The target is single-stranded DNA-binding protein from unclassified Zetaproteobacteria.

Target sequence: MTAGLNQASLSGVLTEVRQRWTPDGSFALIAALSIARPELGAARASNQETQPIPLRAAGKVAEALSRLEGKGVAVRGILRRRYYSRDNTPHWGQVEIWVEECHPIQVQEEEHG

Starting nanobody, numbered sequentially along its chain: QVQLQESGGGLVQAGGSLRLSCTYSGQTSGIILMGWFRQAPGKERETVATIDLVFGTTQYADAVKGRFTISRDNAKDTVYLEMNSLKPEDTAVYYCASVTLLRSGRRKDNWGQGTQVTVSS

Co-folded model of the target and the binder:
């Protein structure tokens, strides 16, 4: 875990897949990975059990992820934030994982309650 | 349901070695992580070692680094904890645990019954 200063490994369910083609004809993907949300103290009004983690990918990884919406996926990659300038003022967008490696994984169906 | 069965615990003298085994069975689809945890009398349960079943990445508590090794044998559906250079402070009940990824993205933890490790001085 501590090897390298910027590394993330997560397993979850792939959601919110959107595909983009860049002007140079390359393939890009944005998505979310639904993962468990850790409890960090006392719960109050609500307790969200999962959270969407933004993903971005290109190339072969994007193509692999494009077929996996709704499936379990393990990803490994690096944290990035979008950066843009508006009226000479820098802005940082959301944190996302730039996915370098992905693997489909099985999920267990939840029991009927 | 996932069923976890630990074995290999016992009494050993300081400096000695033990190997714990955890065999998993039942509904094992979706297991993404296995690990060993321990609890000494009057103390909180603590993580000892984990292994990621997708990438093979291992993690260790500082107290056991260099002395303990976690590994798996996929053919036997078994995870091992090799414990060397044991110290009296390693005395505890050792639990195997697994994490299963559910369709929602939630995780389900499963725990074994525990196996006692006692290290005499």
């Amino acid at each position: 875990m501590t090897a390298g200063l910027n590394q993330a490994s997560l397993s979850g369910v792939l959601t919110e897949v959107r595909q983009r083609w860049t002007p140079d004809g390359s393939f890009a993907l944005i998505a979310a990975l639904s993962i468990a949300r850790p409890e960090l103290g006392a719960a109050r009004a609500s307790n969200q059990e999962t959270q969407p983690i933004p993903l971005r990918a290109a190339g072969k990884v994007a193509e692999a992820l494009s077929r996996l919406e709704g499936k379990g996926v393990a990803v490994r990659g690096i944290l990035r934030r979008r950066y843009y300038s508006r009226d000479n003022t820098p802005h940082w967008g959301q944190v996302e994982i730039w996915v370098e490696e992905c693997h489909p994984i099985q999920v267990q169906e939840e029991e009927h309650g | 349901q996932v069923q976890l069965q630990e074995s290999g615990g016992g009494l050993v003298q300081a400096g000695g070695s033990l190997r714990l085994s955890c065999t998993y069975s039942g509904q094992t689809s979706g297991i993404i992580l296995m690990g060993w945890f321990r609890q000494a009398p009057g103390k909180e349960r603590e993580t000892v070692a984990t292994i990621d079943l997708v990438f093979g990445t291992t993690q260790y508590a500082d107290a056991v680094k260099g002395r303990f090794t976690i590994s798996r044998d996929n053919a036997k559906d078994t995870v091992y904890l090799e414990m060397n250079s044991l110290k009296p402070e390693d005395t505890a009940v050792y639990y195997c645990a697994s994490v299963t990824l559910l369709r929602s993205g939630r995780r389900k933890d499963n725990w074994g019954q525990g196996t006692q490790v006692t290290v005499s001085s």

All structures and binding effects here are computed, and none of these binders has been made or assayed.

## Candidate 1

The Ser29Gly/Gly30Ser variant's engagement with the target is predicted to intensify. In CDR1, Gly29 replaces serine's hydrogen bond and packing against target Gln106 with a backbone-to-backbone bond, while Ser30 settles against target Val107. Glycine's flexibility may permit this fit, although binder Gln27 and Thr100 lose contacts with target Gln108. This candidate becomes the incumbent.

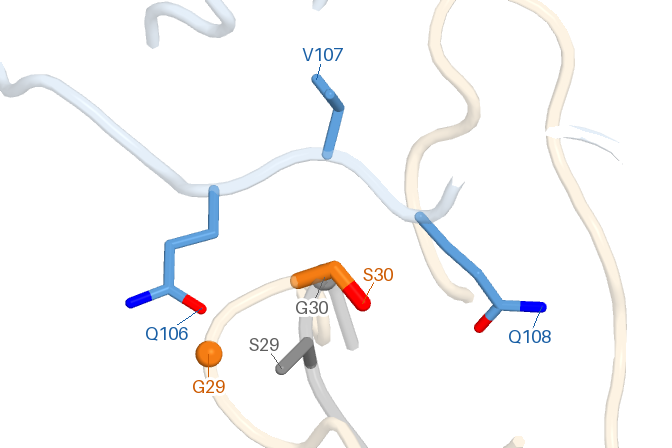
Ser29Gly and Gly30Ser beside target Gln106, Val107 and Gln108, with old side chains gray, new ones orange and target residues blue. These views use one predicted model apiece and draw its polar contacts as dashes; the text counts only contacts that most of the models share.

## Candidate 2

Think of Ser30Glu, Val54Ile and Arg107Ser together as a downgrade to predicted binding. Glu30 hydrogen-bonds to the backbone of target Gln106, but Ile54 in CDR2 loses target Ile105, and Ser107 in CDR3 only grazes target Ala36. Binder Ile32 also leaves target Ser11. The lost packing may outweigh the new bonds, and the incumbent stays.

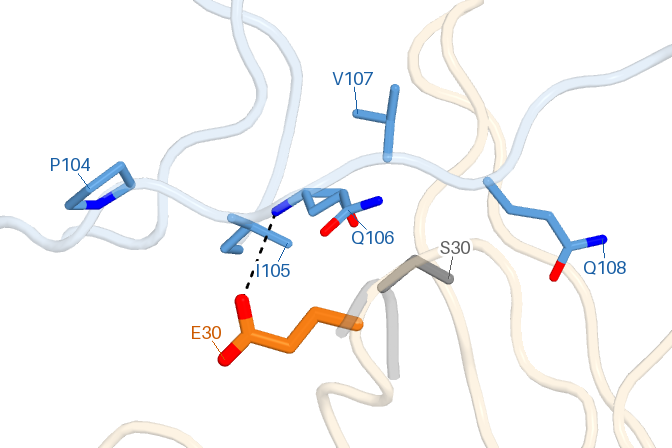
Ser30Glu alongside target residues Pro104 to Gln108.

## Candidate 3

The modelled effect of Ile32Leu, Ser104Asp and Arg106Tyr on binding is negative. Leu32 loses target Ile105, and Asp104 gives up serine's hydrogen bond to target Glu110, plausibly because the two carboxylates repel. Tyr106 adds packing against target Glu49, but binder Arg103 loses its hold on target Val107 through Glu109. None of the mutations is kept.

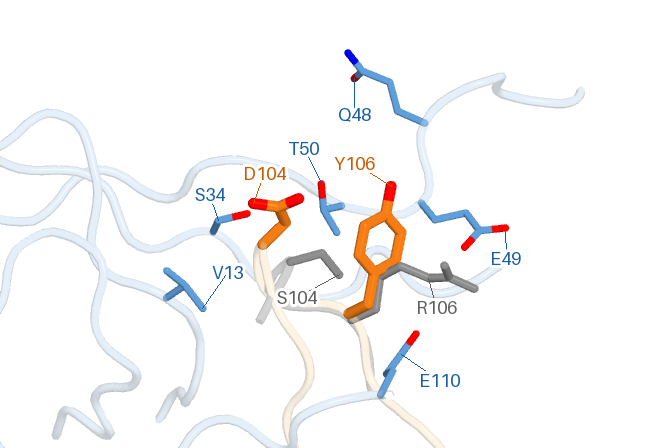
Arg106Tyr and Ser104Asp with target Ser34, Glu49, Thr50 and Glu110.

## Candidate 4

With Thr28Ile, Leu53Arg and Lys108Arg, engagement is expected to strengthen. Direct contacts explain little: Ile28 has no stable partner, Arg53 brushes target Ile105, and Arg108 skims target Gln108 and Gly113. The benefit may be indirect, since binder Gln27 gains a hydrogen bond to target Gln108 and binder Thr100 packs against the same residue. This candidate becomes the incumbent.

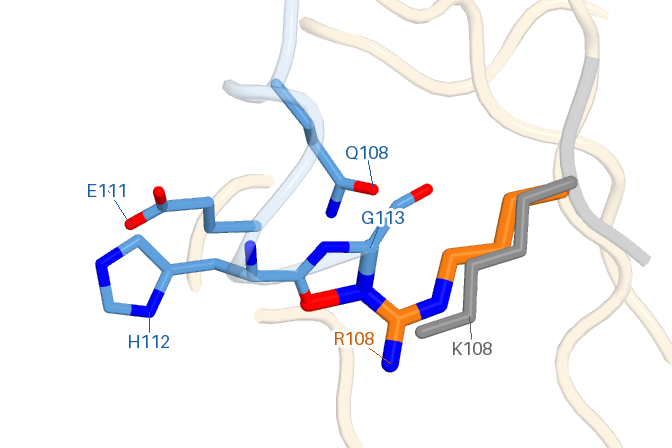
Lys108Arg near target Gln108, Glu111, His112 and Gly113.

## Candidate 5

Gln27Thr, Arg103His and Arg108Leu amount to a predicted downgrade. Thr27 preserves the hydrogen bond to target Gln108, and Leu108 remains peripheral. His103, shorter than arginine and mostly neutral, keeps its backbone bond but loses the salt bridge and packing with target Glu109, a plausible source of the decline. The incumbent is retained.

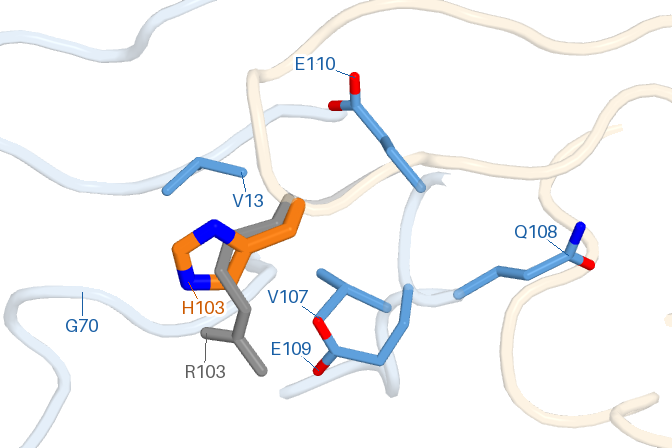
Arg103His beside target Val107, Gln108 and Glu109.

## Candidate 6

The computed effect of Phe55Ile and Leu102Val on binding is strongly negative. In the incumbent, Phe55 of CDR2 lies across target strand residues Ala74, Val75, Arg76, Glu101 and His103. Ile55 holds none of them, suggesting that this surface needs a broad, flat ring. Val102 also loses target Gln108, so the cost may be shared. Both mutations are dropped.

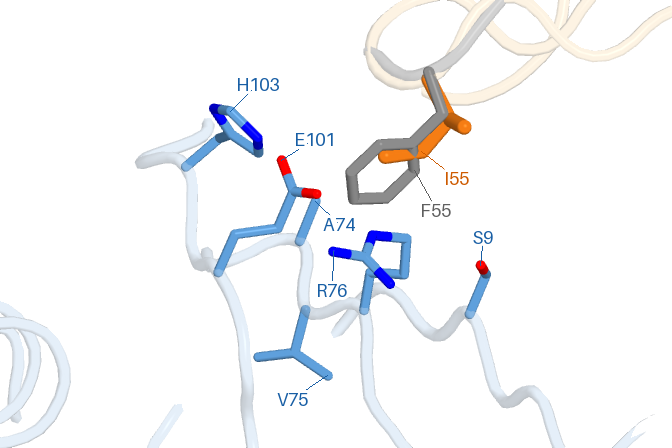
Phe55Ile with target Ala74, Val75, Arg76, Glu101 and His103.

## Candidate 7

The Leu101Tyr/Leu102His variant's predicted engagement fades sharply. In the incumbent's CDR3, Leu101 nestles among target Gly12, Ile105 and Val107, and Leu102 rests against target Gln108 and Glu110. More polar rings may fit poorly here, but the variant cannot be placed reliably, so its contacts are unknown. Both leucines stay.

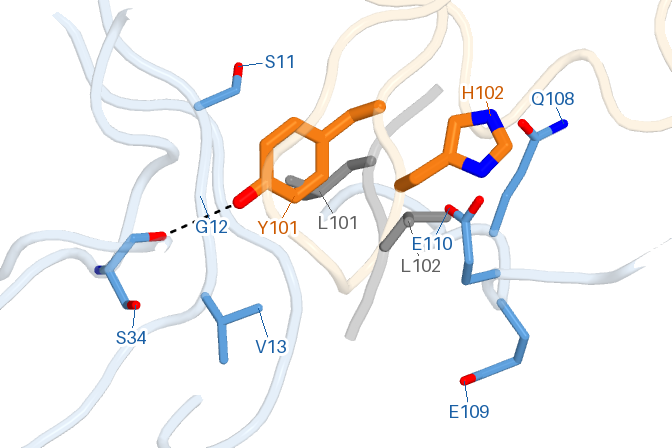
Leu101Tyr and Leu102His with target Gly12, Gln108 and Glu110.

## Candidate 8

Think of Gly29Arg with Gly105Asp as a major downgrade to modelled binding. The incumbent's glycines form backbone hydrogen bonds with target Gln106 and Ala36, respectively. Added side chains could obstruct these close approaches, though no dependable structure emerges to show it. The incumbent stands.

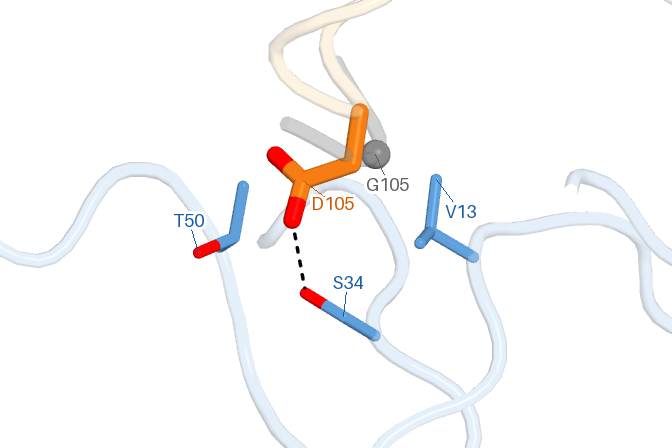
Gly105Asp near target Val13, Ser34 and Thr50.

## Candidate 9

The effect of Phe55Ile, Leu102Phe and Gly105Arg on binding is predicted to be severely negative. The set removes the ring covering the target's strands and enlarges two CDR3 residues that meet target Gln108, Glu110 and Ala36. The resulting binding geometry is uncertain, and the individual costs cannot be separated. All three are discarded.

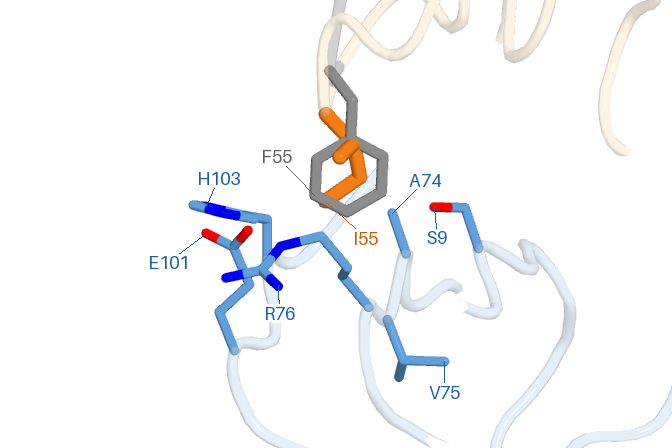
Phe55Ile shown with target Ser9, Ala74, Arg76 and His103.

## Candidate 10

With Ser30Leu and Thr100Tyr, engagement is expected to weaken greatly. Leu30 adds packing against target Gln108, and Tyr100 keeps threonine's contacts there. However, binder Gln27 and Gly29 lose their hydrogen bonds to target Gln108 and Gln106, and binder Ile32 leaves target Ser11. The larger side chains may displace CDR1. The incumbent is unchanged.

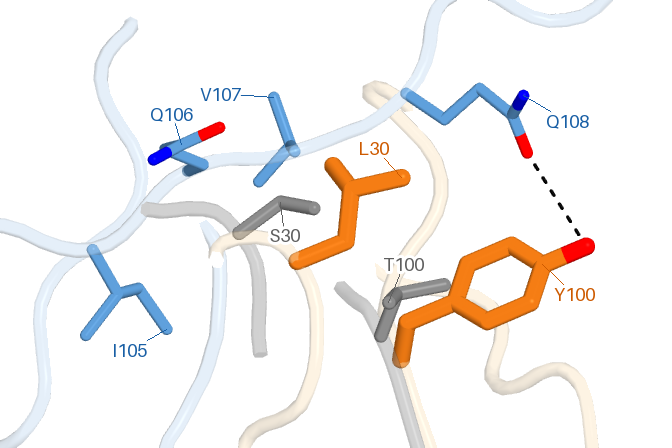
Ser30Leu and Thr100Tyr alongside target Ile105 to Gln108.

## Candidate 11

Arg53Ile, Phe55Tyr and Gly105Pro represent a large downgrade in computed binding. Binder Arg53 has little direct contact to lose, but tyrosine adds a hydroxyl to a well-packed ring, and proline restricts the backbone that pairs with target Ala36. Either could be disruptive, although the modelled complex is too uncertain to tell. None is carried forward.

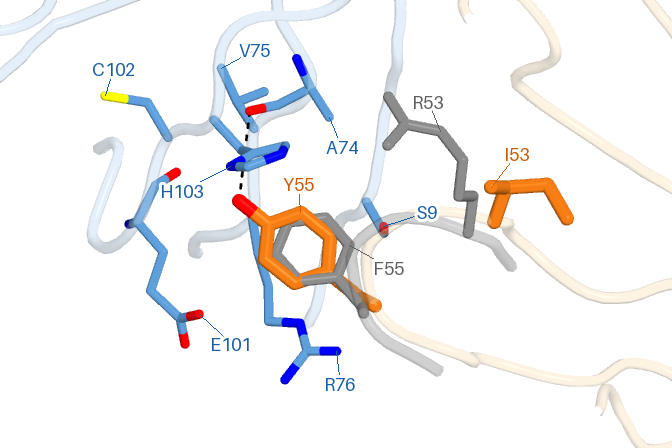
Phe55Tyr and Arg53Ile with target Ala74, Arg76, Glu101 and His103.

## Candidate 12

The predicted effect of Phe55Lys and Arg103Leu on binding is strongly negative. Lysine puts a positive charge where the binder's ring meets target Arg76, and leucine cannot form the salt bridge to target Glu109. These explanations rest on the incumbent's contacts, because the variant has no reliable placement. The incumbent remains.

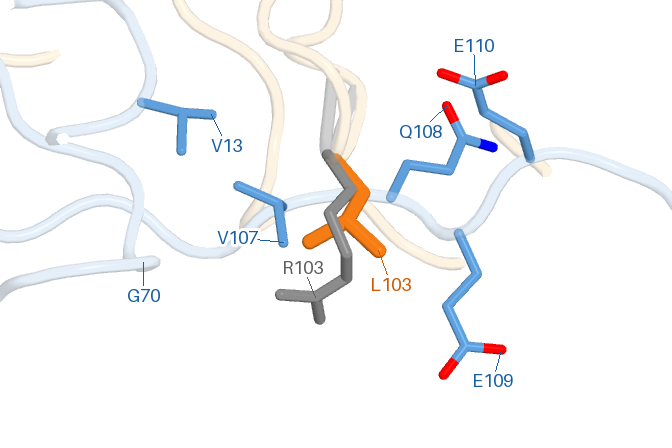
Arg103Leu near target Val107, Gln108 and Glu109.

## Candidate 13

The Phe55Gly/Leu101Met/Arg103Glu variant's modelled engagement falls steeply. Gly55 removes the ring, Met101 reshapes the side chain facing target Ile105 and Val107, and Glu103 may repel target Glu109. No trustworthy arrangement of the complex is available to distinguish these effects, and the set is dropped.

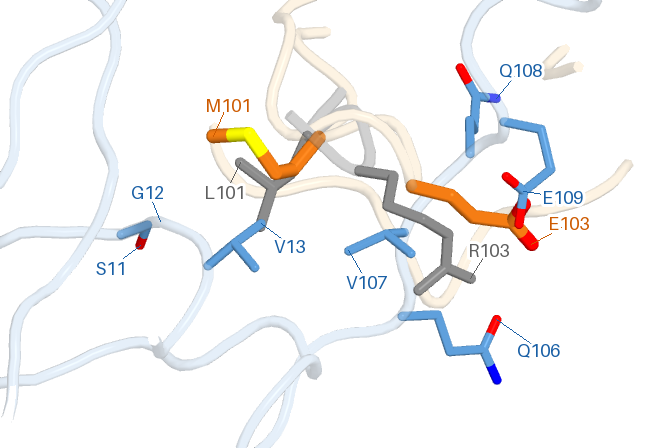
Leu101Met and Arg103Glu, superimposed on the incumbent's pose, with target Gly12, Val107 and Glu109.

## Candidate 14

Think of Ile32Thr, Arg106Tyr and Arg108Lys as a severe downgrade to expected binding. The smaller, polar Thr32 scarcely reaches target Ser11 and Ile105. Tyr106 shifts to target Ala36, Asn47 and Gln48, abandoning the salt bridge with target Glu110, and binder Ser104 loses its bond to target Ser34. A new salt bridge from Lys108 to target Glu111 apparently cannot compensate. The incumbent holds.

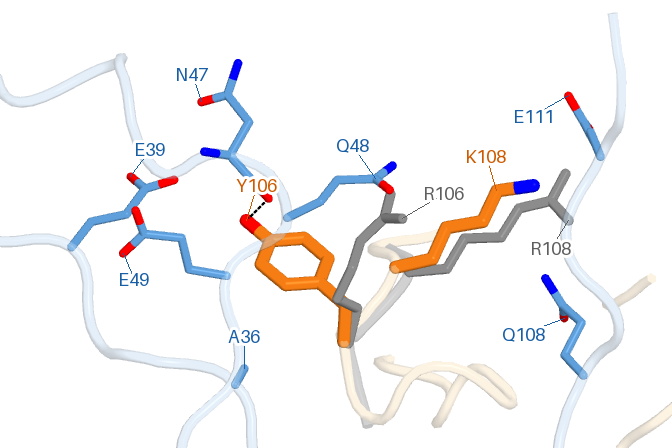
Arg106Tyr and Arg108Lys with target Ala36, Asn47, Gln48 and Glu111.

## Candidate 15

The computed effect of Gly29Ser and Arg108Gly on binding is negative. Ser29 touches target Gln106 but lacks glycine's backbone bond, and Gly108 makes no lasting contact. Binder Gln27 and Thr100 lose the contacts gained in candidate 4, consistent with an indirect role for binder Arg108. Neither mutation is kept.

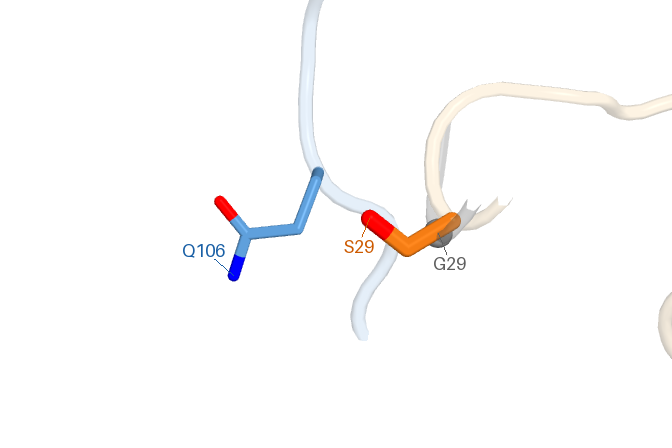
Gly29Ser beside target Gln106.

## Candidate 16

With Gly105Leu and Arg108Lys, predicted engagement drops sharply. Leu105 packs against target Gly12, Val13, Ser34, Ile35 and Thr50 but forfeits the backbone bond to target Ala36, while Lys108 stays marginal. Binder Ile32 and Val54 both leave target Ile105, suggesting that the added bulk shifts the nanobody. The incumbent is retained.

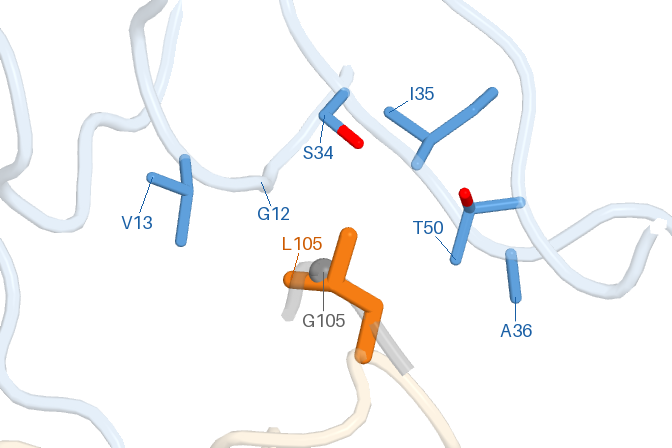
Gly105Leu among target Val13, Ser34, Ile35, Ala36 and Thr50.

## Final design and target preferences

Candidate 4 is the best design overall, carrying Thr28Ile, Ser29Gly, Gly30Ser, Leu53Arg and Lys108Arg. Its predicted binding is far better than the starting nanobody's, and its interface is modelled with moderate confidence.

Final sequence: QVQLQESGGGLVQAGGSLRLSCTYSGQIGSIILMGWFRQAPGKERETVATIDRVFGTTQYADAVKGRFTISRDNAKDTVYLEMNSLKPEDTAVYYCASVTLLRSGRRRDNWGQGTQVTVSS

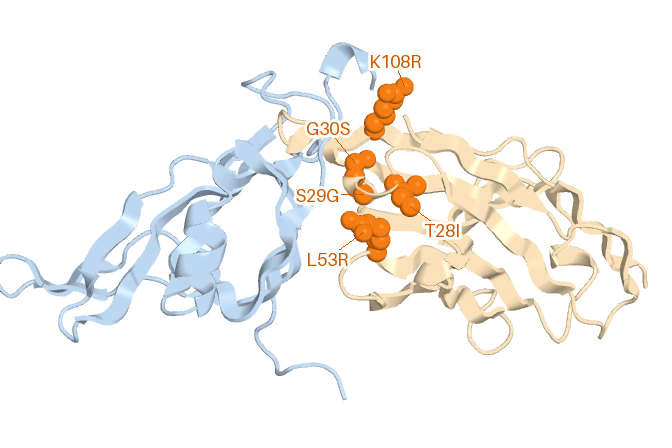
The final complex, with the target pale blue, the binder pale orange and side chains that differ from the start as orange spheres.

Because every candidate combines mutations, preferences at single positions are inferences. The predictions favor phenylalanine at binder position 55, across the target's strands, and aliphatic Ile32, Val54 and Leu101 around target Ile105. In CDR3, they favor backbone pairing of Leu101 and Arg103 with target Gln108, with Leu102 packed alongside. Target Glu109 and Glu110 appear best served by positively charged Arg103 and Arg106 and the hydroxyl of Ser104. Close backbone approaches favor glycine at binder positions 29 and 105, with small residues at 30 and 100.

The predictions disfavor replacing binder Phe55, adding a side chain at Gly105, crowding CDR1, or removing positive charge or adding negative charge opposite the target's glutamates. Extra packing that comes at the expense of the existing backbone hydrogen bonds is predicted to be a poor trade.